# Single-residue edits to a minibinder against a bacterial ABC-type transport auxiliary lipoprotein

The starting design is an 82-residue helical minibinder that rests its fourth helix against the target, a bacterial ABC-type transport auxiliary lipoprotein component domain-containing protein.

Target sequence: MMRKLAVPLAAAFLLAGCFSSTPAKRYFQIVALEQDAGTHPEIGRALYIEPVRVDPLYDDFRVIYRVSPFELKYYSTVFWAKKPSDLFREAMGQYLLRKEGFAQVTIDILQGDPDVVLRSNVRLVEEIDNPDVWFGRLAMDFEFFEFKSGTRLARHSFDRRLPLGSRKVQFLPSALSRILVEELDIAVGKLAGALLGK

Starting design: MLEEIRKLPIDERYAALRALYAAWLGANEDEEDIEPDPETLEVLRELGELRASPDLSPESREIFQEYVGAAFDYYYLYYIPQ

Co-folded model of the target and the binder:
């Protein structure tokens, strides 16, 4: 009886060793969050979303965090699931379709000419790691153009940060997603004002 | 208790629920992947409902983001059926 009990204890120690060996890689997405507001104003136009431009510093799978005004670092085990250009384009498309302001939202221009084009630029996408509070920070430019004429119909630019609520990187995607959808609401409101109201 | 909180005016009810959530979040700050218990899930659900209400003040919305931030959206999206 005594010798047989020693074998189970050794197996337990081996299993514990395996659990502590290597940190797992984590992959994050940006999500078209459900907003508290209802739908967008009815614009009715067909929208084409251009490929999102991203500042070369941030156009990377690695998640960037800032430890001072002058110092950026990359997470070693935390990544975007797609490049930021694809993450933002997909989330923006899903959100704008759900909010029903546009009659059609597409990322494929092959199906015919749109009425409106959304051009976007990501200037900055990062985590800010202050000693007491961590933030998600997103800075972007949105421009709506009339496809036929190339006339700029509306423009919205922002640079925002939101606290993560805890010093954990897994809350970064939700902070960035919240900023994105709130600022898209403003951008579409500006477009609707230019097209529908006076 | 949640029953008493539900009798409060909307902004006070929101503040009380936020305090319960913030306490849970703080108590579990050292845990990487903690699942909300059933009481916390109900707090999350009710916070989401109140935040969607047109009667909630802009001040209450701003205070929520300042203190609990993106962690609420994370837990709400993942654990509360949409």
């Amino acid at each position: 009886m005594m010798r047989k009990l020693a074998v189970p204890l050794a197996a337990a120690f081996l299993l514990a060793g395996c659990f502590s060996s290597t940190p797992a890689k984590r992959y994050f997405q940006i999500v078209a969050l459900e907003q508290d507001a209802g739908t967008h104003p009815e614009i009715g136009r067909a929208l084409y979303i251009e490929p999102v431009r991203v500042d070369p510093l941030y156009d990377d799978f690695r998640v960037i965090y800032r430890v001072s005004p002058f110092e950026l670092k990359y997470y070693s085990t935390v990544f975007w699931a797609k490049k930021p250009s694809d993450l933002f384009r997909e989330a923006m498309g899903q959100y704008l379709l759900r909010k029903e302001g546009f009659a059609q939202v597409t990322i494929d221009i092959l199906q015919g000419d749109p009425d409106v084009v959304l051009r976007s630029n990501v200037r900055l996408v990062e985590e800010i790691d202050n000693p007491d509070v961590w933030f998600g920070r997103l800075a972007m430019d949105f421009e709506f153009f009339e496809f036929k004429s190339g006339t700029r119909l509306a423009r919205h630019s922002f640079d925002r940060r939101l606290p993560l609520g805890s010093r954990k990187v897994q809350f970064l995607p939700s902070a960035l997603s919240r900023i994105l959808v709130e600022e898209l609401d403003i951008a579409v409101g500006k477009l609707a004002g230019a097209l529908l109201g006076k | 208790m949640l029953e008493e909180i539900r009798k409060l005016p909307i902004d006070e009810r929101y503040a009380a629920l936020r305090a319960l959530y913030a306490a849970w979040l703080g108590a579990n700050e050292d845990e990487e992947d903690i699942e909300p218990d059933p009481e916390t899930l109900e707090v999350l659900r009710e916070l989401g409902e109140l935040r969607a209400s047109p009667d909630l003040s802009p001040e209450s919305r701003e205070i929520f983001q300042e203190y609990v931030g993106a962690a609420f959206d994370y837990y709400y999206l993942y654990y509360i059926p949409q």

Along binder helix 4, Ala70 lies against target Leu164 and Ala175 and makes a backbone hydrogen bond to Ser174. Binder Ala71, Tyr74 and Tyr75 gather around target Phe171, and binder Asp73 forms a salt bridge with target Arg178. The end of binder helix 2 and the acidic loop after it form a second patch, on target Arg26, Lys168 and Gln170. All structures and changes in binding described here are computed, with none measured in a laboratory. Each design makes one edit to the incumbent, the best binder so far.

Design 1. Ala70His makes predicted binding much weaker. Alanine fits against target Leu164 and Ala175, whereas the histidine design cannot be placed reliably on the target. The ring probably needs more room than this site offers.

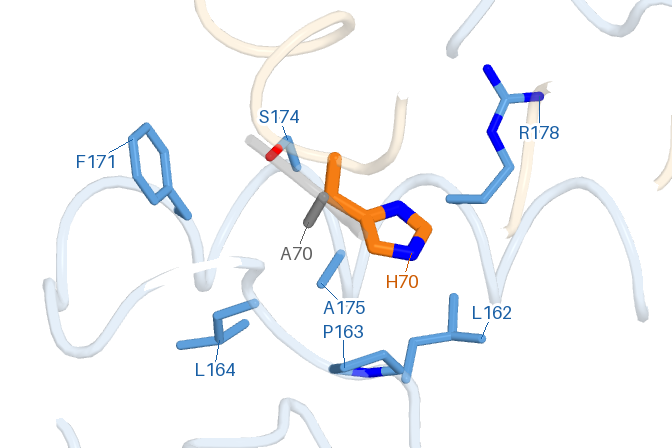
Ala70His beside target Leu164, Ser174 and Ala175, with the old side chain in gray, the new one in orange and target residues in blue. In every panel, a dashed line is a polar contact in that particular model; the text counts only contacts that most of the models share.

Design 2. Ala70Ile is predicted to be severely damaging. Again no dependable binding arrangement emerges. Isoleucine is hydrophobic, like target Leu164 and Ala175, so bulk is a likelier cause than polarity.

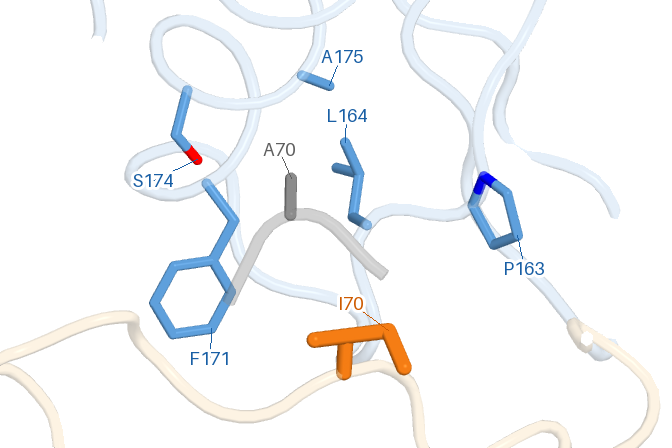
Ala70Ile, overlaid on the earlier design's pose, with target Leu164, Phe171 and Ala175.

Design 3. Ala71Val underperforms in silico. The alanine sits against target Phe171, and with valine the binder's placement becomes uncertain. A branched side chain may crowd this close approach, and valine also favors a helix less than alanine does.

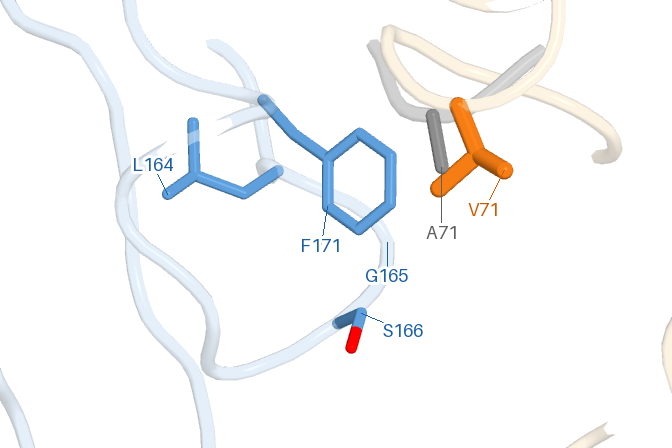
Ala71Val with target Leu164, Gly165, Ser166 and Phe171.

Design 4. With Tyr74Thr, the design is less likely to bind, by the model. Tyrosine lies across target Gln170 and Phe171, a surface that the short threonine probably cannot cover, and the edited complex is too uncertain to assign contacts. The starting design remains the incumbent.

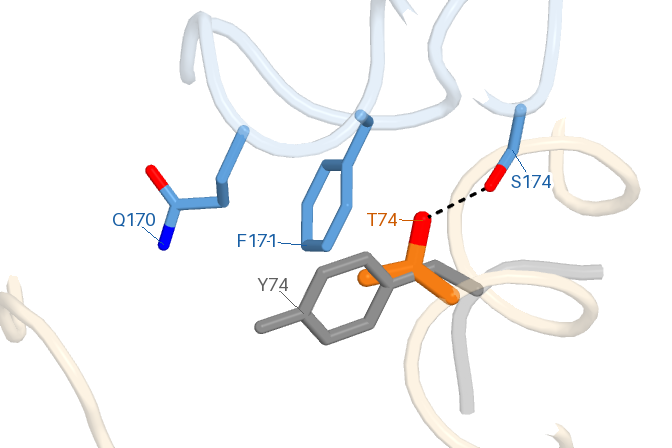
Tyr74Thr with target Gln170, Phe171 and Ser174.

Design 5. Ile34Pro improves the modelled interface. The isoleucine, in the binder's acidic loop, has no consistent target contact, and proline only grazes target Lys168. However, binder Glu32 gains a backbone hydrogen bond to that lysine, and binder Gln65 now meets target Leu162. Proline restricts backbone motion and may hold the loop in a suitable shape. This design becomes the incumbent.

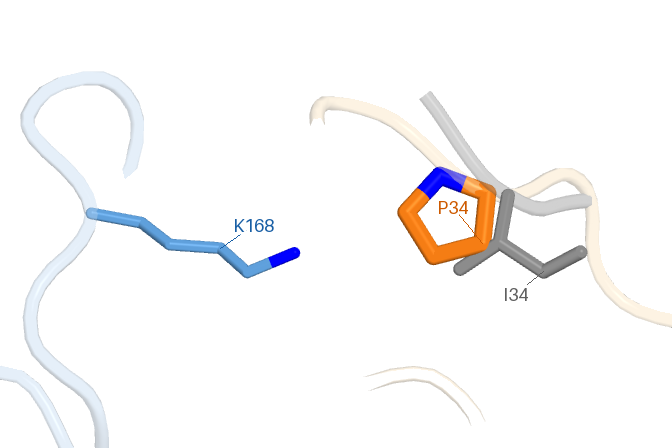
Ile34Pro with target Lys168.

Design 6. Predicted binding is weaker with Tyr74His. Histidine keeps the contacts with target Gln170 and Phe171, and binder Ala71 gains a backbone hydrogen bond with target Leu164. But both contacts that Glu32 and Gln65 gained in design 5 disappear, as does a salt bridge from binder Asp33 to target Arg26. The smaller, more polar ring seems only a partial substitute for tyrosine.

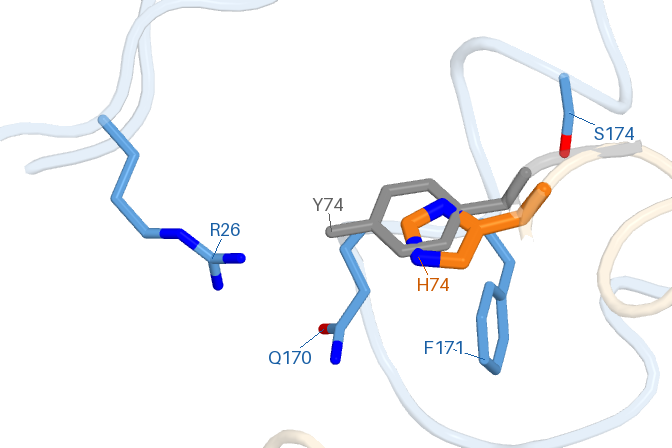
Tyr74His with target Arg26, Gln170, Phe171 and Ser174.

Design 7. Tyr74Leu underperforms in silico by a wide margin. The tyrosine's contacts give way to a complex with no well-defined arrangement. Together with threonine and histidine, this suggests that target Gln170 and Phe171 prefer a large, flat ring, and that hydrophobicity alone is insufficient. Tyr74 stays.

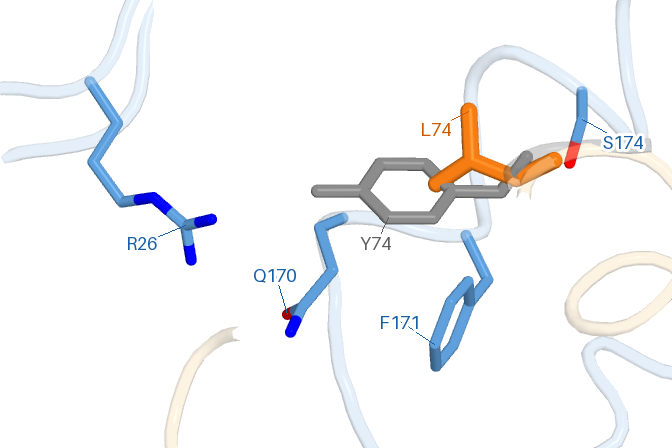
Tyr74Leu with target Arg26, Gln170, Phe171 and Ser174.

Design 8. Tyr67Thr makes predicted binding much stronger. At this helix 4 position, both residues merely brush target Gly165, so direct contacts do not explain the gain. Elsewhere, binder Asp33 gains a hydrogen bond to target Gln170 and binder Glu66 settles against target Pro163, while binder Glu32 loses its backbone bond to target Lys168. Removing a bulky ring may let the helix seat better. The edit joins Ile34Pro in the incumbent.

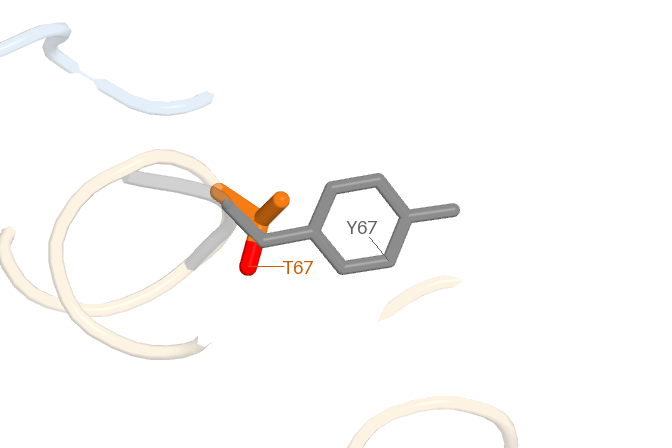
Tyr67Thr, with no target residue near enough to be drawn.

Design 9. Glu66Asn is predicted to be tolerated, with essentially no change. Glutamate leans on target Pro163, whereas the shorter asparagine only skims it and Leu162. Binder Glu32 recovers its backbone bond to target Lys168. Either the Pro163 contact matters little or these changes offset each other, and the incumbent keeps Glu66.

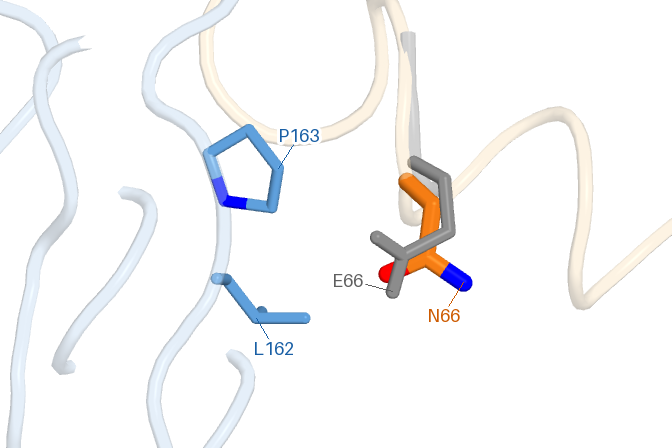
Glu66Asn with target Leu162 and Pro163.

Design 10. Tyr78Met leaves predicted binding about the same. Neither side chain engages the target consistently, which suggests that this helix 4 position lies outside the interface. The edit is not carried forward.

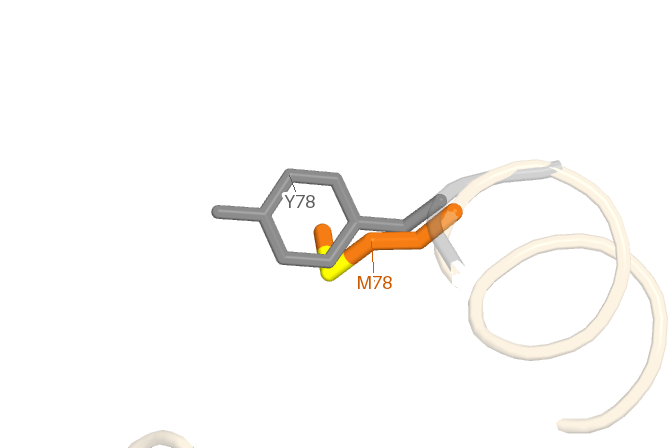
Tyr78Met, with no target residue within drawing range.

Design 11. With Asp73Phe, the modelled interface deteriorates. Aspartate touches target Leu33 and pairs with the positive charge of Arg178. Phenylalanine rests on target Gln35 and Arg178 but cannot form a salt bridge. The binder also loses contact with target Pro163 and Val31, while adding contacts to Phe171 and Lys168. The missing charge pair is a plausible cause, and Asp73 is retained.

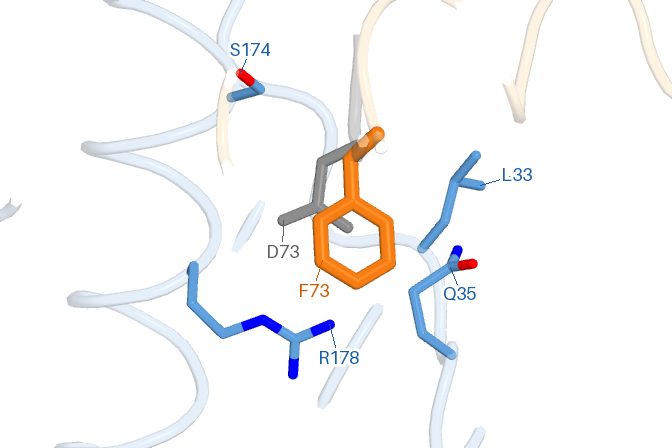
Asp73Phe with target Leu33, Gln35, Ser174 and Arg178.

Design 12. Ala71Glu is predicted to be damaging. Glutamate preserves the contact with target Phe171 and adds hydrogen bonds to the target loop at Gly165 and Ser166. Meanwhile, binder Asp33 loses its links to target Arg26 and Gln170, and binder Ala70 parts from target Leu164. Accommodating the longer side chain may shift the binder at a cost greater than the new bonds repay.

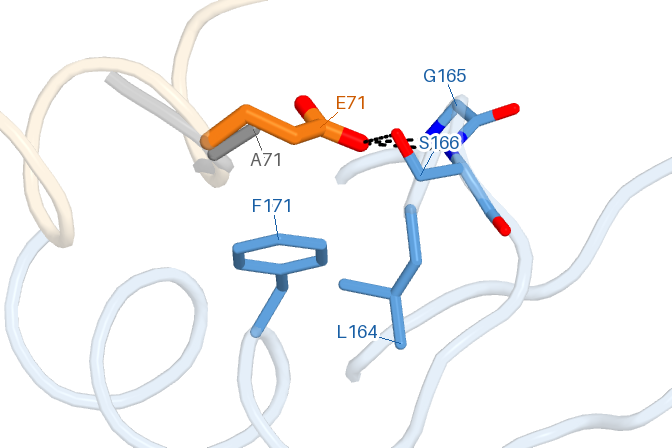
Ala71Glu with target Leu164, Gly165, Ser166 and Phe171.

Design 13. Ala71Asp underperforms the incumbent in silico. Aspartate also touches target Phe171 and hydrogen-bonds to Gly165 and Ser166, and binder Asp33 again loses target Arg26 and Gln170. Since valine, glutamate and aspartate all trail alanine, small size appears more valuable here than added polar bonds.

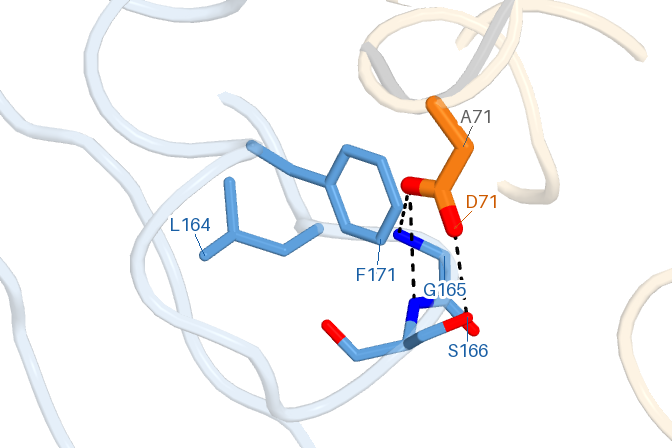
Ala71Asp with target Leu164, Gly165, Ser166 and Phe171.

Design 14. Ala70Gln makes the design far less likely to bind, by the model. Glutamine retains alanine's contacts, reaches target Leu162 and hydrogen-bonds to the backbone of target Pro163. Only the bond from binder Asp33 to target Gln170 is lost, which hardly accounts for so large a drop. Crowding between the helix and the target is a possible explanation.

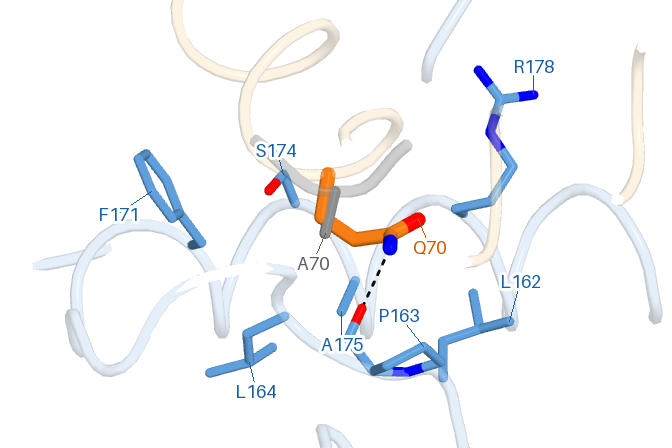
Ala70Gln with target Leu162, Pro163, Leu164, Ser174 and Ala175.

Design 15. Under Ala70Val, the modelled interface deteriorates sharply. Valine adds target Leu162 and Phe171 to alanine's partners, and binder Tyr74 gains a backbone bond to target Ser174, but binder Asp33 loses its bond to target Gln170. As with histidine, isoleucine and glutamine, the site seems too tight, so the extra contacts may reflect crowding. The incumbent is still design 8.

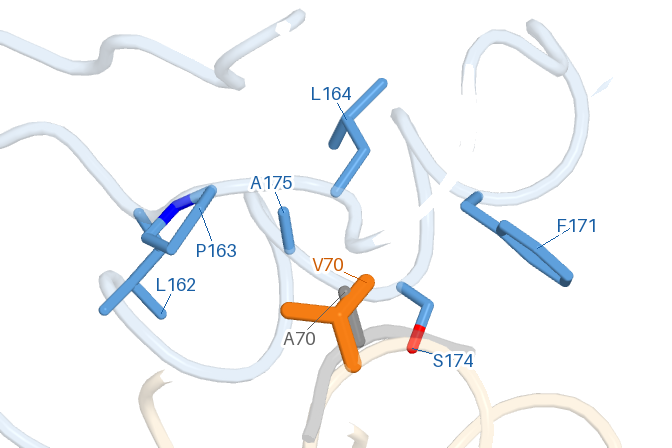
Ala70Val with target Leu162, Leu164, Phe171, Ser174 and Ala175.

Design 16. Gly26Glu is predicted to be neutral. This helix 2 position makes no lasting target contact with either residue. Binder Glu32 regains its backbone bond to target Lys168 without evident benefit, and the edit is not kept.

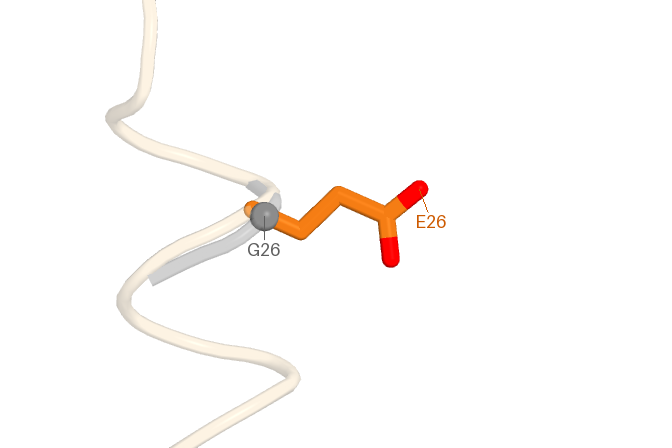
Gly26Glu, with no target residue close enough to appear.

Design 17. Tyr75Glu outperforms the incumbent in silico. Glutamate lies against target Phe171 as tyrosine does, presumably through its nonpolar stem. Binder Leu25 now also reaches Phe171, and the backbones of binder Ala71 and target Leu164 form a hydrogen bond, while contacts with target Pro163 and Val31 lapse. The slimmer side chain may allow a closer fit around Phe171, although both new contacts also occur in lower-ranked designs and cannot be the whole explanation. The edit is kept.

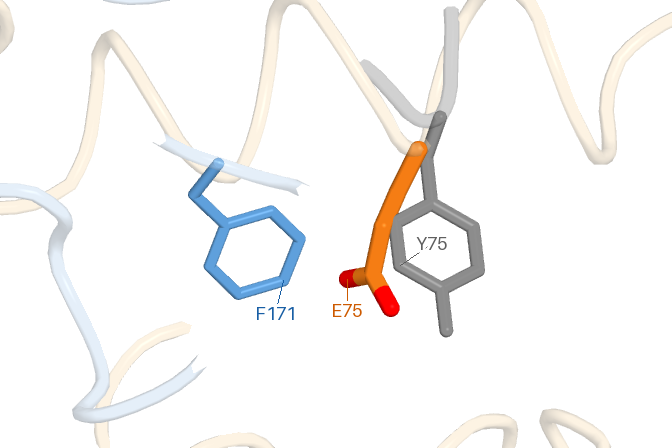
Tyr75Glu with target Phe171.

Design 17 is the best overall, combining Ile34Pro, Tyr67Thr and Tyr75Glu. Its predicted binding is much stronger than that of the starting design, and its interface is modelled with confidence.

Final design: MLEEIRKLPIDERYAALRALYAAWLGANEDEEDPEPDPETLEVLRELGELRASPDLSPESREIFQETVGAAFDYEYLYYIPQ

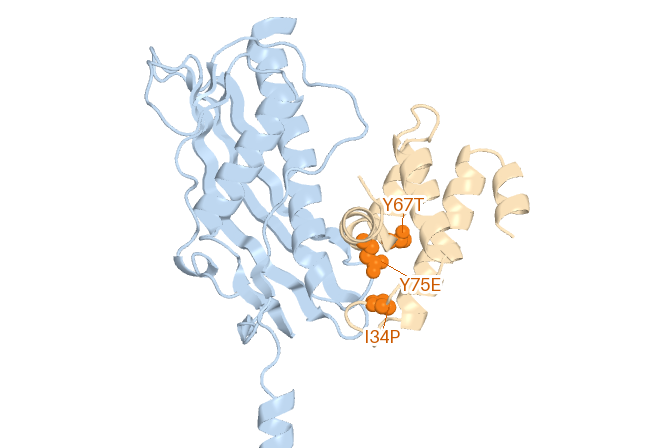
The whole final complex, with the target in pale blue, the binder in pale orange and side chains that differ from the start as orange spheres.

The predictions favor a binder whose helix lies close against target Leu164, Phe171, Ser174 and Ala175. On that helix, they favor small alanines at 70 and 71, a tyrosine at 74 across target Gln170 and Phe171, and an aspartate at 73 opposite target Arg178. At the flanking binder positions 67 and 75, threonine and glutamate respectively are preferred to tyrosine. In the second patch, the best design offers Glu32 and Asp33 to target Arg26 and Gln170, Glu29 to target Arg167, and backbone hydrogen bonds to target Lys168, with proline favored at binder position 34. Binder positions 26, 66 and 78 are indifferent to the one substitution tried at each.

The predictions argue against enlarging binder position 71 or, above all, 70, even when the larger residue adds contacts. They also disfavor shrinking or removing the ring at 74 and trading the charge at 73 for an aromatic side chain.